Side-chain edits in a minibinder against a carrier domain-containing protein

The site on this carrier domain-containing protein is made mostly of loops, in which nonpolar side chains lie among acids, hydroxyl groups and exposed backbone. A binder has to cover the greasy parts while giving the polar groups partners to replace the water they lose.

Target sequence: METRVHLPDSEPPATIREVVAALKKQKLIAKHDKQSWGDWINLDGLQTVISIESMSGLTTSATIEQAEGEDDTFSSIIAAFRKLGWSGEDEDGSYAL

Starting minibinder, 84 residues: SPAANAPPNPDVDFDEEEFNVDNFETEEELEEGYDYFYTAADVYQAALAEAKAAGDEEEIKRLRKNLRKIVDNAPHFLKKLQAL

Here is the predicted structure of the unmutated complex.
């Protein structure tokens, strides 16, 4: 399952470092994995991954690729993005996390 | 694009219309534009750090808005490059 999250348009960009730190505060073992085809945050010991759209370490948009059976992990990830002031996004628009 | 050859100047607001992805068509143009975004992000971030150290709140607001424009528009270039 994919869940899109973003910063509301009025907010300045976050750093990937800030996102990783927020995930760590939710007890996730998060590590930024920069690849030539994209930026990812991997969660050690878990199948759920986070794909990041970024420029020079700054980001306003990410996708949570939730693995089956990892609902507690997903809830922890959502709590991290909520604390950062991010919102969910779907075809109907933006919604509070 | 010849307009994209000027180095980023953080004292001037980022021109979102000049860097609209619709103005860039060739692989070379898109690559140069994307490289400009990368340089601009670094330059505006350095200026933001200086503005924060100086406590210049109006400059901080201005630079954050420009960084948002850079970060929001750069992925359009990458997506268009991937579609060629």
């Amino acid at each position: 399952m994919e869940t899109r999250v973003h910063l509301p348009d009025s907010e300045p960009p976050a750093t990937i470092r800030e996102v990783v730190a927020a995930l760590k505060k939710q007890k996730l073992i998060a590590k930024h994995d920069k690849q030539s085809w994209g930026d990812w945050i991997n969660l050690d010991g878990l199948q759920t991954v986070i794909s990041i759209e970024s420029m020079s370490g700054l980001t306003t948009s990410a996708t949570i690729e939730q693995a089956e059976g990892e609902d507690d992990t997903f809830s922890s990830i959502i709590a991290a993005f909520r604390k950062l002031g991010w919102s969910g996004e779907d075809e109907d628009g933006s919604y509070a996390l | 694009s010849p307009a994209a050859n000027a180095p980023p100047n953080p004292d001037v607001d980022f021109d979102e219309e000049e860097f609209n992805v619709d103005n860039f068509e060739t692989e070379e143009e898109l690559e140069e534009g994307y490289d400009y975004f990368y340089t601009a992000a670094d330059v505006y971030q350095a200026a933001l750090a200086e503005a924060k150290a100086a406590g210049d709140e109006e400059e901080i607001k201005r630079l954050r808005k420009n960084l948002r424009k850079i970060v929001d528009n750069a992925p359009h270039f990458l997506k268009k490059l991937q579609a060629l």

All structures and effects on binding described here are computed, not measured. The binder meets the target with two helices. Each mutant is compared with the parent sequence, meaning the best design up to that point.

For the K79A variant, the predicted affinity declines. Lys79, on the binder's second helix, forms a salt bridge with Glu53 on a target strand. Alanine is short and uncharged and keeps no lasting contact, which suggests that the charge pair is useful.

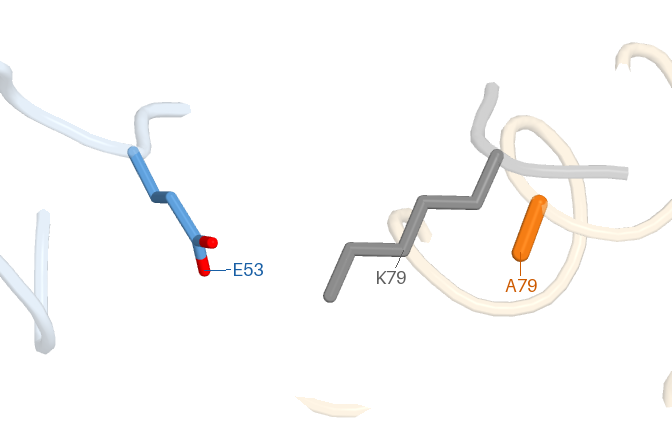
K79A beside target Glu53, with the old side chain in gray, the new one in orange and the target in blue. These views use one predicted model apiece and draw its polar contacts as dashes; some don't hold up in repeat predictions, and the text doesn't count them.

Following Q45W, the binder is predicted to bind much more weakly. Gln45, on its first helix, hydrogen bonds to the side chain and backbone of target Ser56 and rests against target Leu58. With tryptophan, the binder cannot be placed reliably on the target. The large ring probably neither fits the space nor reproduces the amide's bonds.

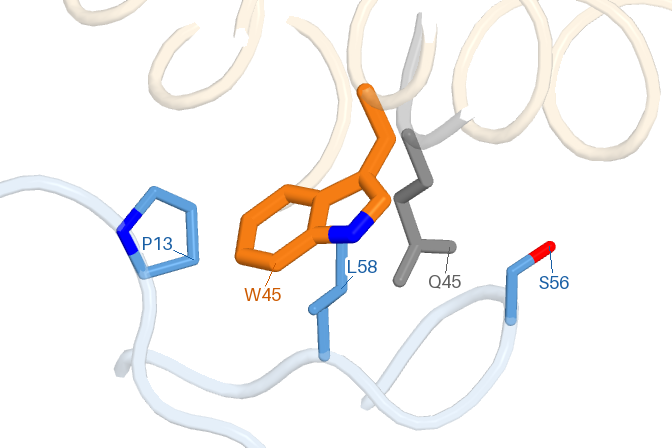
Q45W with target Pro13, Ser56 and Leu58.

Looking at D72R, the computed verdict on binding is strongly unfavorable. Asp72 on the binder's second helix hydrogen bonds to target Thr60, whereas the mutant has no dependable bound arrangement. Replacing a short acceptor with a long, positive donor plausibly disrupts that pairing.

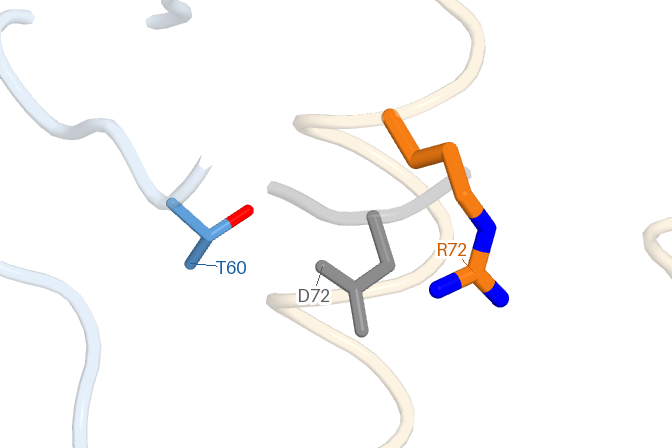
D72R with target Thr60.

Predicted binding after R68E deteriorates sharply. From the second helix, binder Arg68 hydrogen bonds to the backbone of target Leu7, Pro8 and Glu11, forms a salt bridge with Asp9, and lies against Pro13 and Thr60. No credible complex emerges with glutamate, which cannot donate to backbone carbonyls and would likely repel the target's acidic loop.

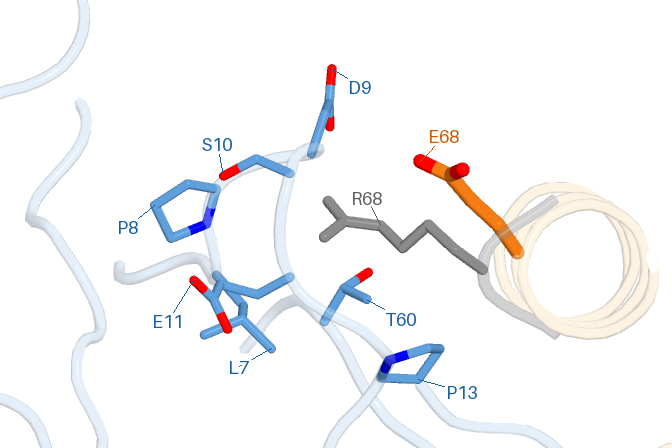
R68E with the target loop from Leu7 to Glu11, plus Pro13 and Thr60.

In the presence of R64N, modelled binding appears greatly enhanced. Both arginine and asparagine at this second-helix position lie against target Pro12, so the local contact does not explain the gain. Elsewhere, binder Val71 gains contact with target Thr60, and binder Gln82 forms a hydrogen bond to the backbone of target Trp37. The shorter side chain may let the helix settle better along its length. R64N is carried forward into the parent sequence.

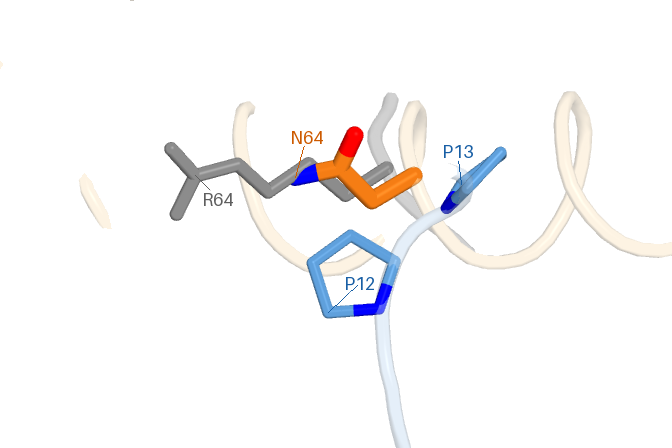
R64N with target Pro12 and Pro13.

For the L67F variant, the expected affinity falls steeply. Phenylalanine on the second helix touches target Pro13 and Leu58, just as leucine does. Binder Ile70 gains contact with target Met55, but the first helix loses ground: Tyr34 leaves target Met55, and Tyr38 and Asp42 both part from target Ser56. The larger ring may be wedging that helix away.

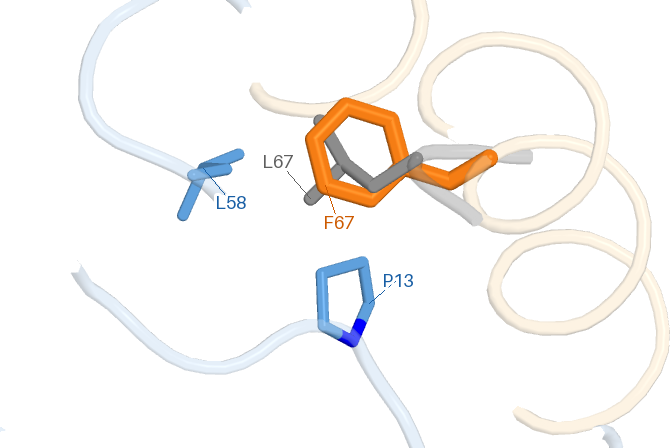
L67F with target Pro13 and Leu58.

Following D72R, now made alongside Asn64, the binder is predicted to bind more weakly. Arginine gives up the hydrogen bond to target Thr60 and only grazes target Asp9. New contacts form between binder Asn64 and target Pro13, and between binder Arg68 and the backbone of target Asp9, but binder Tyr38, Asp42 and Gln45 each lose an interaction with target Ser56. A setback in both backgrounds suggests that aspartate suits this position better.

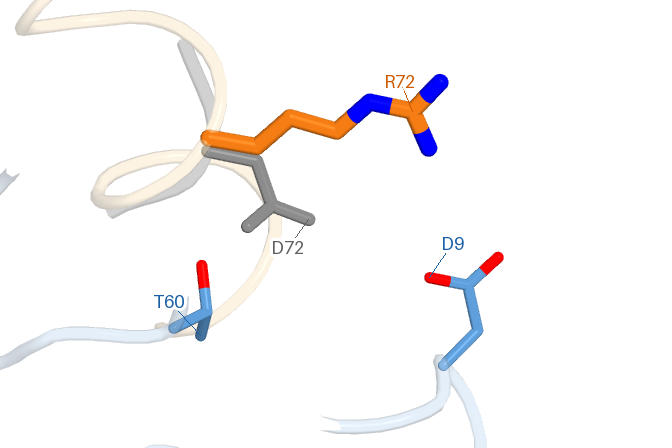
D72R in the Asn64 background, with target Asp9 and Thr60.

Looking at I70L, the binding prediction is strongly unfavorable. Ile70 on the binder's second helix only brushes target Met55, and leucine has no persistent target contact. Binder Tyr34 also loses Met55, while binder Asp42 and Gln45 lose hydrogen bonds to target Ser56. Moving the side chain's branch point may alter how the helices fit together, and so how the first one meets the target.

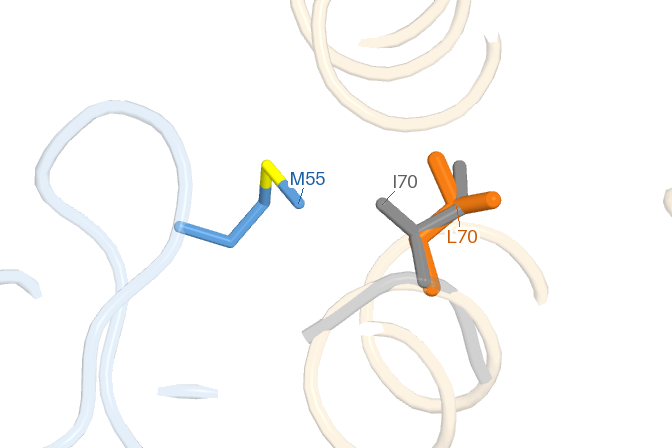
I70L with target Met55.

Computed binding after A74L deteriorates severely. Ala74 on the binder's second helix sets its methyl group against target Met55, and with leucine there is no well-defined complex. The likely cause is a lack of room, since extra nonpolar surface helps only where it fits.

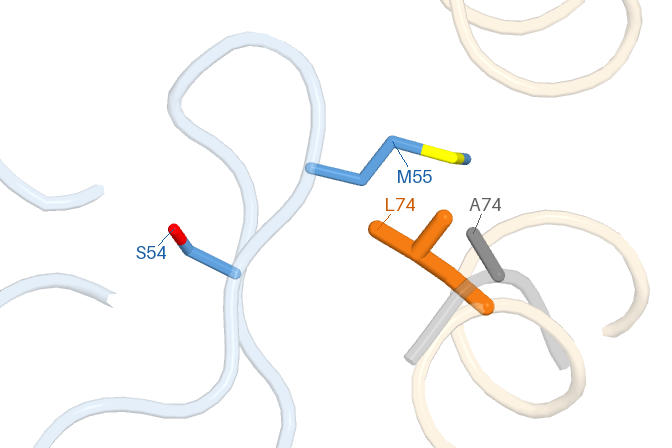
A74L with target Ser54 and Met55.

In the presence of L67G, predicted binding appears greatly diminished. Binder Leu67 covers target Pro13 and Leu58, while the glycine mutant finds no convincing position on the target. Glycine removes the nonpolar side chain and may also loosen the helix. Together with L67F, this points to a need for intermediate size.

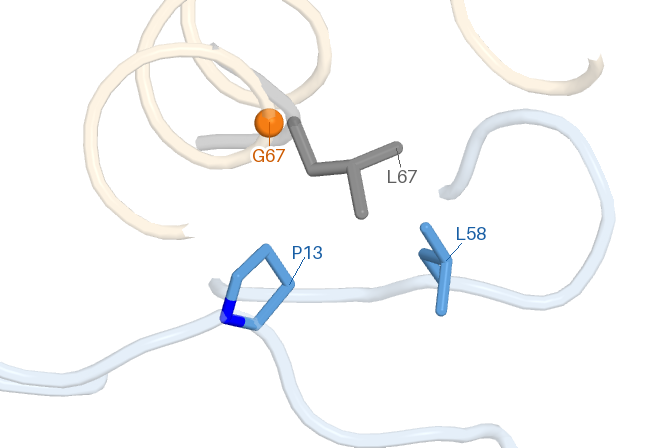
L67G with target Pro13 and Leu58.

For the A74Y variant, the modelled affinity drops a long way. Tyrosine still touches target Met55, as alanine does, but binder Tyr34 loses that same residue. Binder Gln45 loses its bond to the side chain of target Ser56, and binder Pro75 comes away from target Glu53. Both larger residues tried here fare badly, consistent with alanine allowing a close approach.

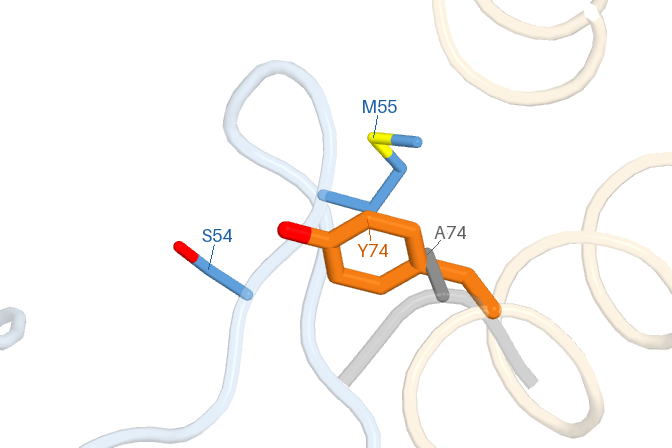
A74Y with target Ser54 and Met55.

Following V71F, the binder is expected to bind far more weakly. Val71 on its second helix nestles among target Pro13, Leu58, Thr59 and Thr60. Phenylalanine leaves the binding mode unresolved, probably because a hollow suited to valine cannot take an aromatic ring.

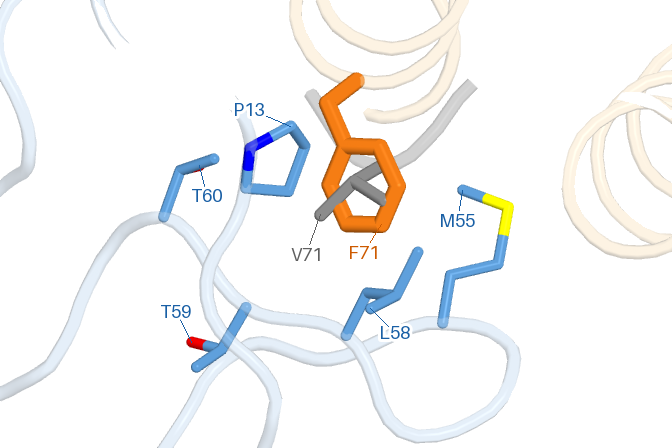
V71F with target Pro13, Met55, Leu58, Thr59 and Thr60.

Looking at Y38H, the computed verdict on binding is favorable. Tyr38 on the binder's first helix touches target Met55 and Ser56, whereas histidine keeps only Met55. Binder Gln45 also loses its hydrogen bond to the Ser56 side chain. These losses do not account for the improvement, although a smaller, more polar ring may sit more comfortably beside this loop. Y38H joins R64N in the parent sequence.

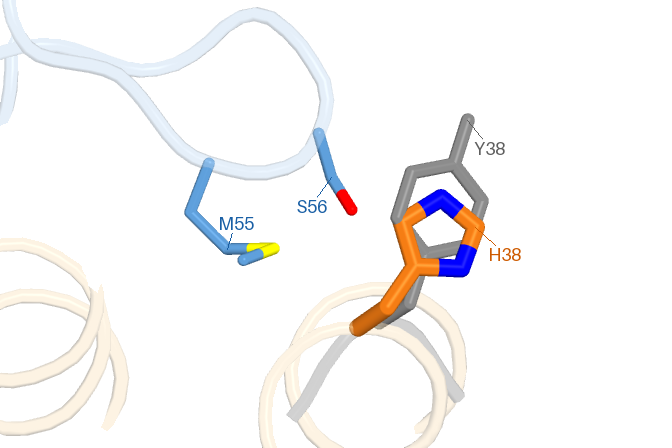
Y38H with target Met55 and Ser56.

Predicted binding after R68G deteriorates. The arginine's backbone hydrogen bonds and its salt bridge to target Asp9 disappear, and glycine only skims target Ser10 and Pro13. Binder Lys65 now meets target Glu11 and binder Asp72 bonds to target Ser10, but binder Ala74 loses target Met55 and binder Gln82 loses target Trp37. The neighbors seem unable to make up for the arginine, which stays in the parent sequence.

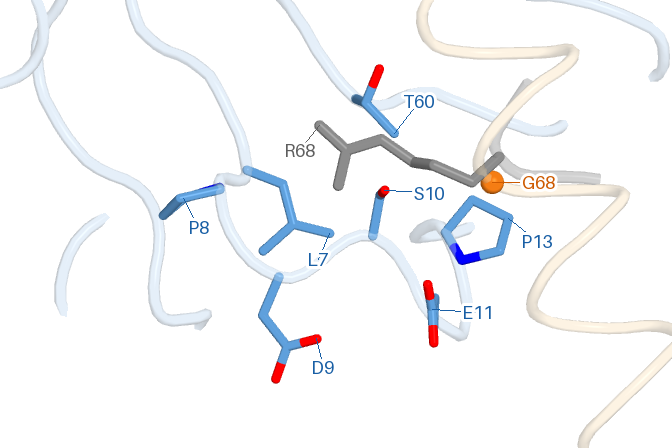
R68G with the target loop from Leu7 to Glu11, plus Pro13 and Thr60.

In the presence of K79R, modelled binding appears essentially unaffected. Arginine keeps the salt bridge that lysine makes with target Glu53. Set beside the decline with alanine, this suggests that positive charge matters more than which residue supplies it. The parent sequence keeps lysine.

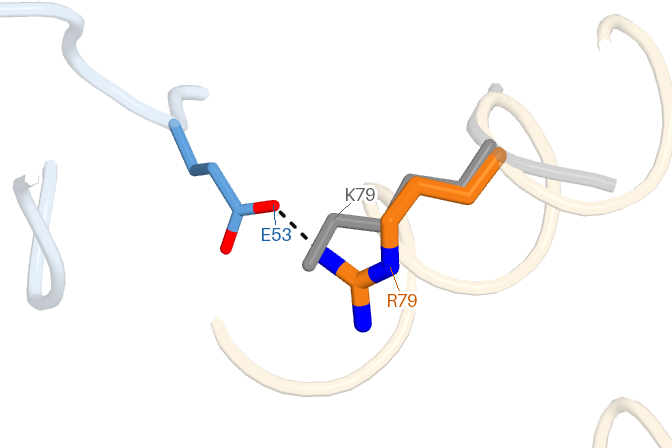
K79R with target Glu53.

For the A4V variant, the predicted affinity holds steady. Position 4 lies in a loop near the binder's N terminus, where neither alanine nor valine keeps contact with the target. The added bulk presumably has nothing to act on, and the edit is not retained.

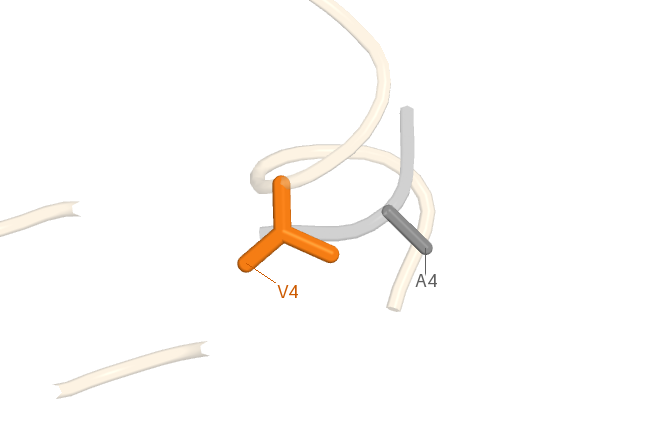
A4V, with no target residue close enough to be drawn.

Following N9D, the binder is predicted to bind about as strongly as before. Neither residue at this binder loop position engages the target consistently. Elsewhere, binder Ile70 gains contact with target Met55 and binder Gln45 loses its bond to the backbone of target Ser56. These shifts may be minor or may cancel, and the edit is not carried forward.

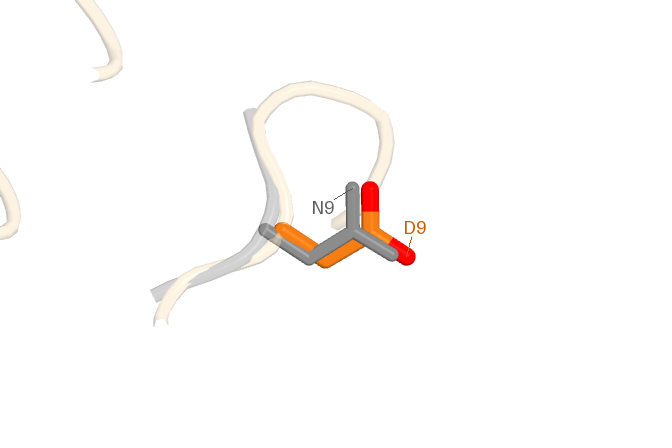
N9D, with no target residue near enough to show.

Looking at F37L, the binding prediction is neutral. In the parent sequence, Phe37 on the first helix makes only glancing contact with target Met55, and leucine does the same. The aromatic ring therefore seems dispensable, though replacing it brings no gain and the parent sequence is unchanged.

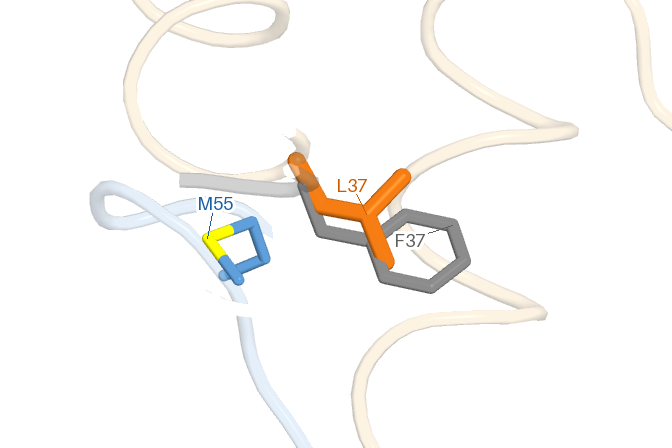
F37L with target Met55.

The best design overall is Y38H/R64N. It is predicted to bind far better than the starting design, and its interface is modelled with confidence.

Final sequence: SPAANAPPNPDVDFDEEEFNVDNFETEEELEEGYDYFHTAADVYQAALAEAKAAGDEEEIKRLNKNLRKIVDNAPHFLKKLQAL

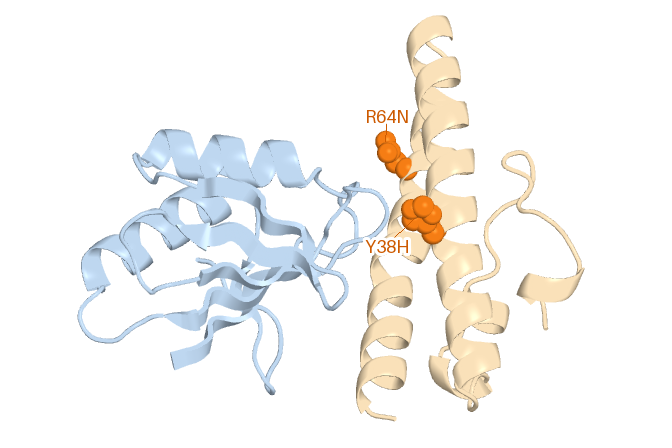
The final complex, with the target in pale blue, the binder in pale orange and the Y38H/R64N side chains as orange spheres.

Against this target, the predictions favor a closely fitted nonpolar center with specific polar partners around it. On the binder's second helix, the center calls for compact Val71 among target Pro13, Leu58, Thr59 and Thr60, medium-sized Leu67 against target Leu58, and small Ala74 against target Met55. Binder Ile70 is preferred to leucine despite having little direct contact. The favored polar partners are Arg68 for the backbone and Asp9 of the target's N-terminal loop, Asp72 for target Thr60, and lysine or arginine at position 79 for target Glu53. Beside target Pro12, asparagine at binder position 64 does much better than arginine.

On the binder's first helix, the predictions favor histidine over tyrosine at position 38, next to target Met55, and glutamine at position 45 for target Ser56 and Leu58. Binder Tyr34 and Asp42 also meet this loop, though no edit tests them directly. The changes to avoid are added bulk at binder positions 45, 67, 71 and 74, glycine at 67 or 68, charge reversal at 68 or 72, and loss of the positive charge at 79.